User: How does a small binder grip a site that combines an exposed strand edge, needing backbone hydrogen bonds, with greasy side chains bordered by polar ones?

The target is a PAS domain-containing protein: MTDINLKGGKLSIEQLNTIFETIPVEFDFVDENDIIRWSSANRHRLFKRTDADLGKHVLEVHPGHSQNHVKQVLHDMHSGDRDSISIMIKHHGQPVNIAFYALRDDQNKYLGCVEVTQDVSKQQAKGSFWRNIMQVLHKK

The starting 91-residue minibinder is: MIVDLKYNGKIYKLDVDPNEDQIVEVKDDDITLVFEMSEEKTSLSFKIPNEDDPNEYDTALVILFEGPPTRPVTKKDIKFAFEFGLDLLKQ

Co-folded model of the target and the binder:
């Protein structure tokens, strides 16, 4: 069985799959042509994925109104005007962070975009994230 | 600068200076918007009534503009992030 050589080490395919199944962070990847190529197979997903979407252009799976915003994010990432955007929403009563990252190689070539989704309830110990938001709401 | 943010057919005017530390609140009976600019971060938060208890208000969105900005946050940056955040809230 052939290991995958990565920056920082080697993993088997099984180890790599198990990492993404186990960690409480969801990944959804579109390639440099905005084609849906991979979604992490997390054991418990906040946002369901469907294998039927693999190979589709990402704009084919978005509703009409939101399609314009997805198109603009992708346009800005392709042009280099945007490297990331991160938005926390309340989803089924829980704080969920959704971040989009442009992926670029060492030559700054666009490789695609990864969406990273995480329930941040545990990370929201009262002293960290929400304290910073509460401090924003209080004037001095 | 004045940024027009639309929610449920109503326009909320956010009057901010991207070059000054500030906290700006825009509020009515339906929503609260809070914009913060500091040396450490720039953010916009948005509260709406709880779906199950309309007497409770929940933070529905928090937009953190990434890192210390290499350039001032523009009207376009704020408006786009809010609109995209609203899309994400819908699912």
């Amino acid at each position: 069985m052939t290991d995958i050589n990565l920056k920082g080490g080697k993993l088997s395919i099984e180890q790599l799959n198990t990492i993404f199944e186990t960690i409480p962070v969801e990944f959804d990847f579109v390639d440099e042509n905005d084609i849906i190529r991979w979604s992490s197979a997390n054991r418990h997903r906040l946002f369901k994925r469907t294998d039927a979407d693999l190979g589709k252009h990402v704009l084919e799976v978005h509703p009409g109104h939101s399609q314009n915003h997805v198109k603009q994010v992708l346009h800005d990432m392709h042009s280099g005007d945007r490297d990331s955007i991160s938005i926390m929403i309340k989803h089924h009563g829980q704080p969920v962070n959704i971040a989009f990252y442009a992926l670029r190689d060492d030559q700054n070539k666009y490789l695609g975009c990864v969406e990273v989704t995480q329930d941040v309830s545990k990370q929201q110990a009262k002293g960290s994230f929400w304290r910073n938001i509460m401090q924003v709401l209080h004037k001095k | 600068m004045i940024v027009d943010l639309k929610y449920n057919g109503k326009i909320y005017k956010l009057d901010v200076d991207p070059n000054e530390d500030q906290i700006v609140e825009v509020k009515d009976d339906d929503i609260t918007l809070v914009f913060e600019m500091s040396e450490e971060k720039t953010s916009l938060s948005f509260k709406i009534p709880n779906e199950d208890d309309p007497n409770e208000y929940d933070t529905a969105l928090v937009i953190l503009f990434e890192g210390p900005p290499t350039r001032p946050v523009t009207k376009k940056d704020i408006k786009f992030a809010f609109e995209f955040g609203l899309d994400l809230l819908k699912q």

Reply: It begins with a strand along that edge and a helix against the neighboring hydrophobic patch. All structures and binding outcomes here are computed, not measured in a lab.

User: Binder Ser45, on another strand, just grazes target Leu137. Would Ser45Ala be worth keeping?

Reply: No, predicted binding declines sharply, and no reliable pose emerges. So faint a contact doesn't explain the loss.

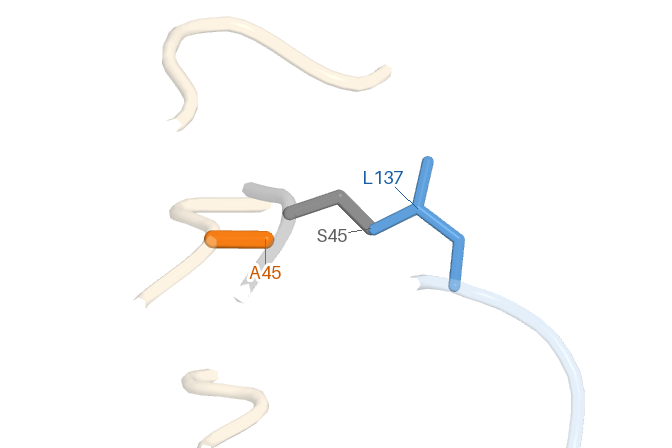
Ser45Ala near target Leu137, with the old side chain gray, the new one orange and target residues blue. Here and below, any dashes link polar atoms that lie close in one sampled model; the discussion ignores those that don't recur across predictions.

User: Binder Glu36 has no lasting target contact, while helix residue Glu83 rests against and hydrogen-bonds to target His69. Claim: Glu36Asp/Glu83Asp binds better in the model. Agree or disagree?

Reply: Disagree; it's predicted to be about equal. The pose shifts, Asp83 only brushes His69, and binder Asp87 stops packing against that histidine. These contacts seem to have some slack.

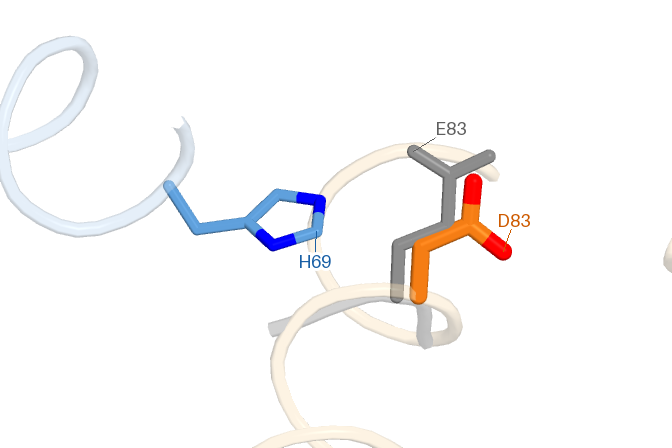
Glu83Asp beside target His69.

User: Binder Asp58 forms a salt bridge with target Lys90, and Asp87 touches target Ser66 and hydrogen-bonds to His69. Would Asp58Asn/Asp87Glu be preferred?

Reply: No, the working design is predicted to bind far better, and the mutant cannot be placed with confidence. Removing one charge or moving the other farther out could be responsible.

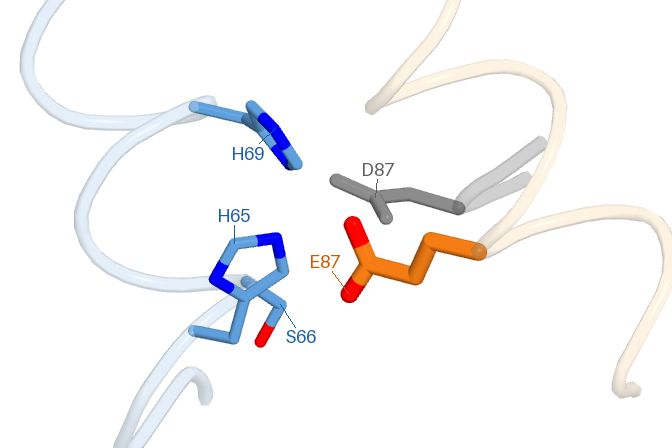
Asp87Glu with target His65, Ser66 and His69.

User: What does Glu36Leu, at that noncontacting binder position, do to the complex's strength?

Reply: Nothing notable is predicted. Leucine finds no steady partner either, so the added hydrophobic surface probably goes unused. Binder Ile63 loses touch with target Ile87.

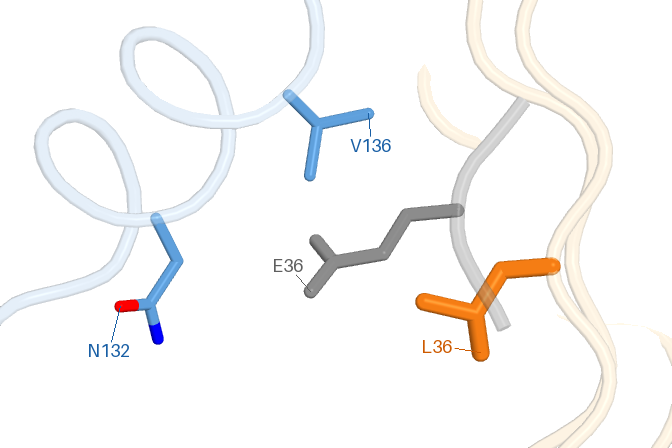
Glu36Leu near target Asn132 and Val136.

User: Binder Ala60 pairs its backbone with target Lys90, while Glu36 stays clear of the target. Would Glu36Asn/Ala60Asp be worth adopting?

Reply: No, computed binding falls steeply, leaving no trustworthy pose. Position 36 tolerates other changes, so suspicion falls on aspartate, a poor strand former, though it isn't tested alone.

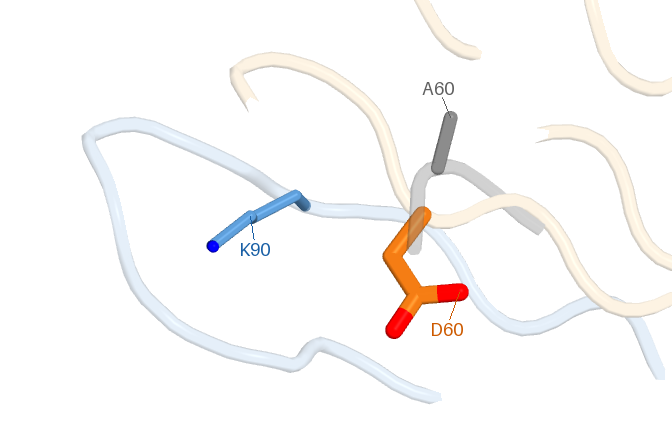
Ala60Asp beside target Lys90.

User: Ala81, in the binder's helix, scarcely reaches target Ile87. Claim: Ala81Ile improves predicted binding. Agree?

Reply: Disagree; the prediction is far worse, with no dependable arrangement. A bulky, branched side chain may crowd the helix against the rest of the binder.

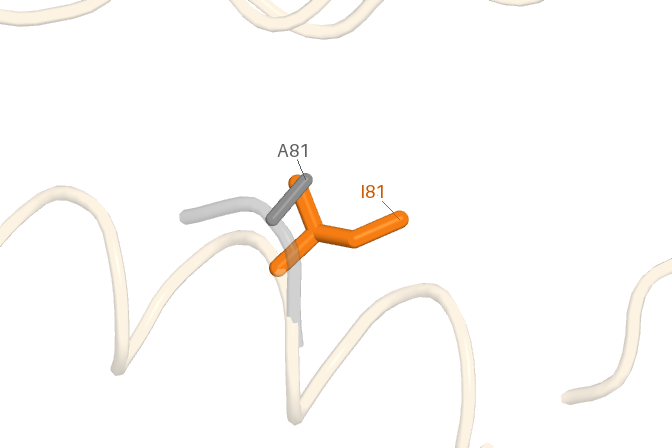
Ala81Ile, with no target residue close enough to draw.

User: Would Glu83Asp alone be preferred, shortening the side chain that hydrogen-bonds to target His69?

Reply: No; neither is expected to bind better. The pose shifts and Asp83 still leans on His69 without the hydrogen bond, which suggests that bond is dispensable.

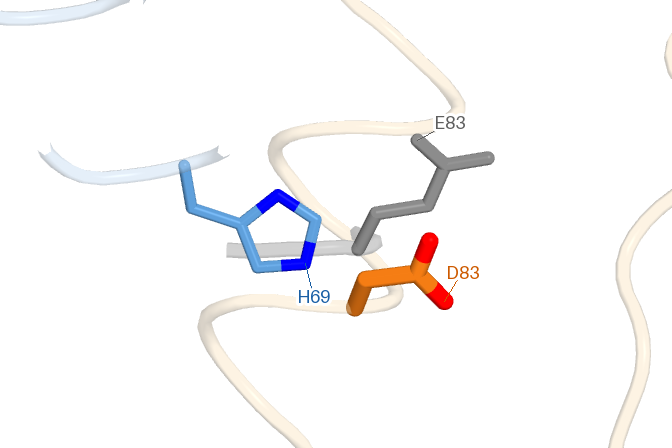
Glu83Asp on its own, with target His69.

User: Leu61, on the binder's pairing strand, lies against target Ile89. What does Leu61Lys do to the complex?

Reply: It strengthens it greatly in the prediction, and this becomes the working design. The pose shifts. Lys61 now pairs its backbone with target Met88, replacing binder Val62, while Thr59 replaces Ala60 opposite target Lys90. Binder Ile63 leaves target Ile87 and pairs with Ser86. Binder Asn50 and Asp58 gain hydrogen bonds to target His92 and His91, respectively.

The strand has evidently slipped by one residue. Neighboring strand side chains point in opposite directions, so this may turn the charged lysine away from the greasy patch. The benefit probably comes from the new alignment as a whole.

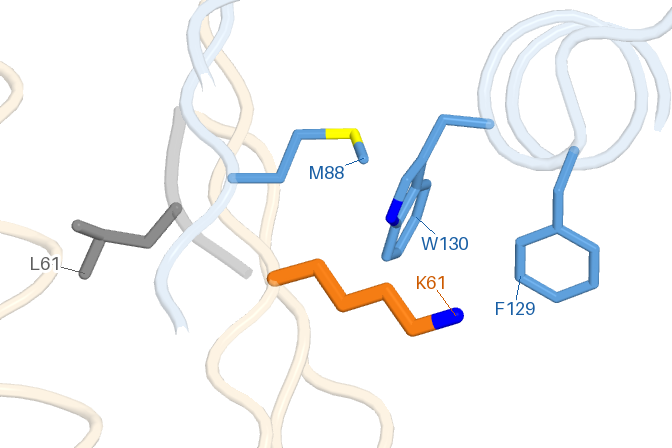
Leu61Lys with target Met88, Phe129 and Trp130, the old binder laid onto the new pose.

User: Binder loop residue Asp52 touches target His92, and helix residue Leu89 touches target Ile89. Would Asp52Tyr/Leu89Phe be worth keeping?

Reply: Not especially; predicted binding barely changes. Both rings keep those contacts, and Phe89 adds packing and a backbone hydrogen bond with target His91. Binder Ile23 reaches target Val136, but Asp58 loses a hydrogen bond to the target's His92 backbone. Gains and losses may cancel.

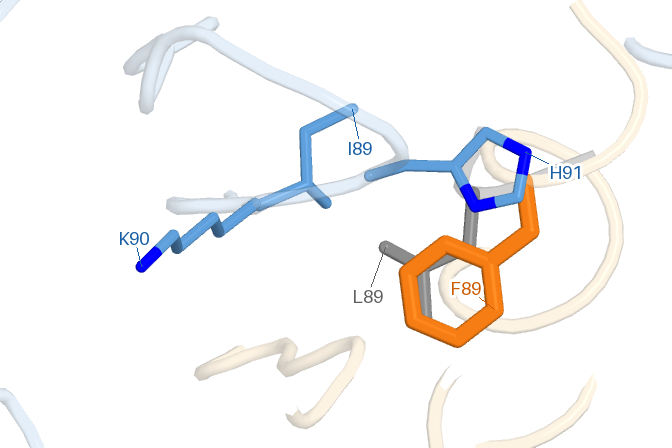
Leu89Phe with target Ile89, Lys90 and His91.

User: Binder Lys27 makes no steady target contact, and Ile63 pairs with target Ser86. Claim: Lys27Tyr/Ile63His is the better modelled binder. Agree?

Reply: Disagree; it's predicted to bind worse. His63 keeps the pairing and Tyr27 stays clear, so the contacts offer no explanation. Losing strand-favoring isoleucine is one possibility.

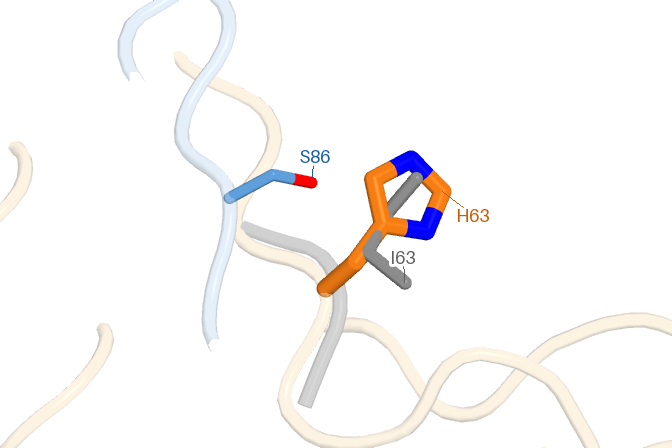
Ile63His beside target Ser86.

User: Binder Asp4, on the first strand, has no regular target partner. Would Asp4Glu be preferred?

Reply: No; the two are predicted to bind alike. Glutamate keeps the charge and also stays out of the interface.

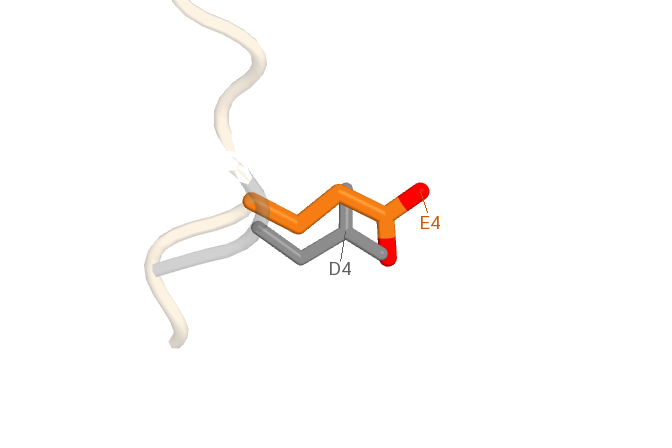
Asp4Glu, with no target residue near enough to show.

User: What does Thr59Asn do, where the binder's backbone pairs with target Lys90?

Reply: Nothing notable to predicted strength. Asn59 keeps the pairing and adds contact with target Trp130. A backbone bond presumably doesn't need threonine specifically.

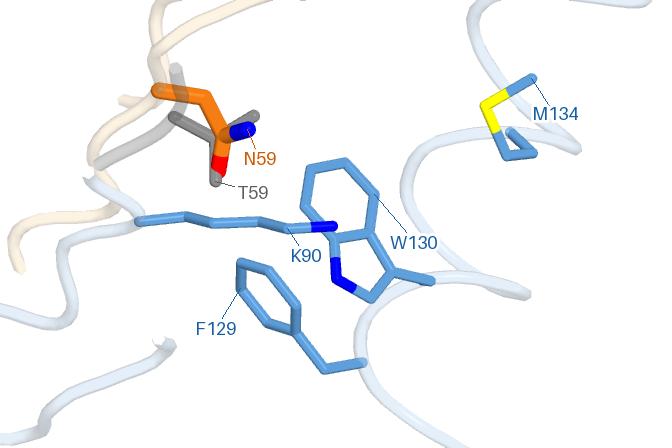
Thr59Asn among target Lys90, Phe129, Trp130 and Met134.

User: Binder Leu14 has no stable target contact, while helix residue Phe80 sits against target His69, Gln72, Val73 and Ile85. Would Leu14Met/Phe80Leu be worth adopting?

Reply: Yes, predicted binding improves, and both changes enter the working design. Leu80 keeps the same partners, and Met14 stays off the target. Binder Lys76 gains contact with target Gln72, while Arg71 loses its salt bridge to target Asp81 and Asp58 its bond to the His92 backbone. Smaller leucine may let the helix settle better, but neither change can be credited alone.

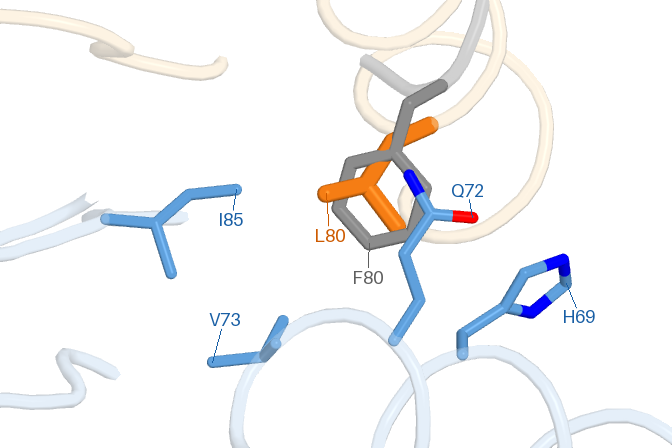
Phe80Leu with target His69, Gln72, Val73 and Ile85.

User: Binder Leu64 makes a backbone hydrogen bond with target Arg82, and Glu83 touches target His69. Claim: Leu64Asn/Glu83Gln binds better in the model. Agree?

Reply: Disagree; it's predicted to be far worse, with no credible pose. Asparagine may unsettle the strand's end, or the lost negative charge may matter, since the tolerated Glu83Asp retains it.

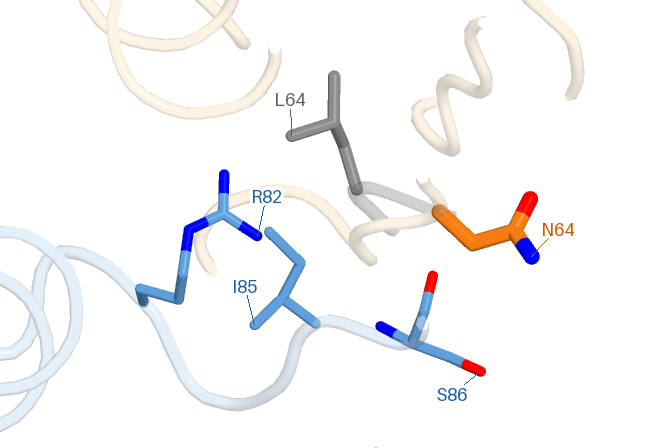
Leu64Asn with target Arg82, Ile85 and Ser86, the mutant laid onto the earlier design's pose.

User: Would Thr59Ala be preferred, trimming the residue paired with target Lys90?

Reply: No; computed binding is about level. The pairing survives, again suggesting threonine's side chain is optional. Binder Asp52 loses contact with target His92, and Gln91 its hydrogen bond to target Ser66.

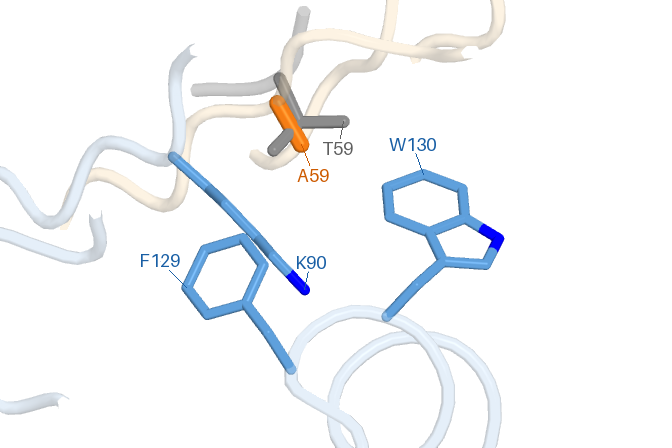
Thr59Ala with target Lys90, Phe129 and Trp130.

User: What does Thr59Leu/Leu86Ile do, changing that paired residue and a binder helix residue with no steady target contact?

Reply: It weakens the modelled complex. Leu59 meets target Trp130 and Ile133 but loses the backbone pairing, and Ile86 finds no partner. Binder Asp87 gains target Ser66, while Asp52 and Asp58 lose target His92 and His91. Leucine may pull the strand away where asparagine and alanine don't, though Leu86Ile could contribute.

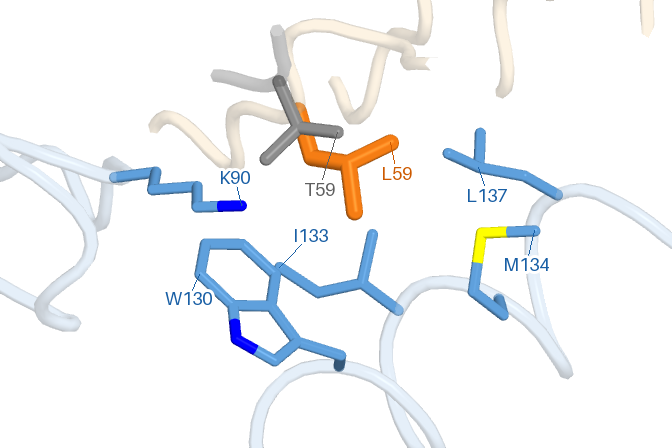
Thr59Leu among target Lys90, Trp130, Ile133, Met134 and Leu137.

User: Which design comes out best overall?

Reply: The one carrying Leu14Met/Leu61Lys/Phe80Leu, which has a confidently modelled interface and is predicted to bind far better than the start.

Its sequence is: MIVDLKYNGKIYKMDVDPNEDQIVEVKDDDITLVFEMSEEKTSLSFKIPNEDDPNEYDTAKVILFEGPPTRPVTKKDIKLAFEFGLDLLKQ

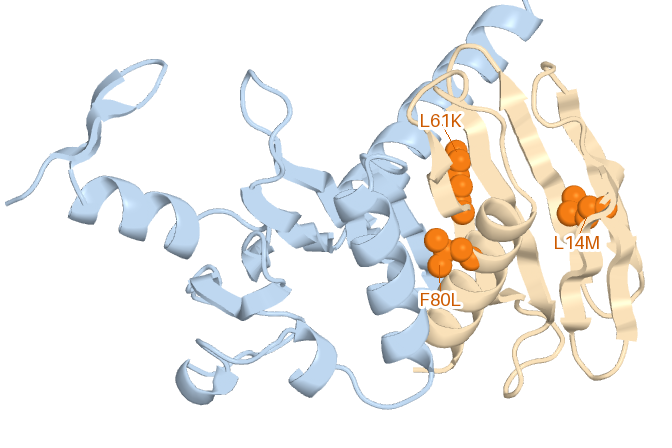
The final complex, with the target pale blue, the binder pale orange and side chains that differ from the start as orange spheres.

User: So what does this target want from a binder?

Reply: The predictions favor a strand whose positions 59, 61 and 63 pair with target Lys90, Met88 and Ser86. Lysine suits 61, isoleucine is the safer choice at 63, and 59 accepts threonine, asparagine or alanine.

Hydrophobic binder residues cover the adjoining patch. Val62 meets target Ile85 and Ile87, Leu80 meets Val73 and Ile85, Phe84 reaches Val70, Val73, Ile87 and Phe100, and Leu88 and Leu89 meet Ile89. Acidic residues line the rim, with binder Asp58 at target His91, Asp77 at Arg82, and Glu83 and Asp87 at His69.

The predictions argue against Ser45Ala and Ala81Ile, both tested in the starting pose. They also suggest caution with Asp58Asn, Thr59Leu, Ala60Asp, Ile63His, Leu64Asn, Glu83Gln and Asp87Glu, each seen only in a losing pair. Above all, they favor keeping the strand paired over adding side-chain contacts.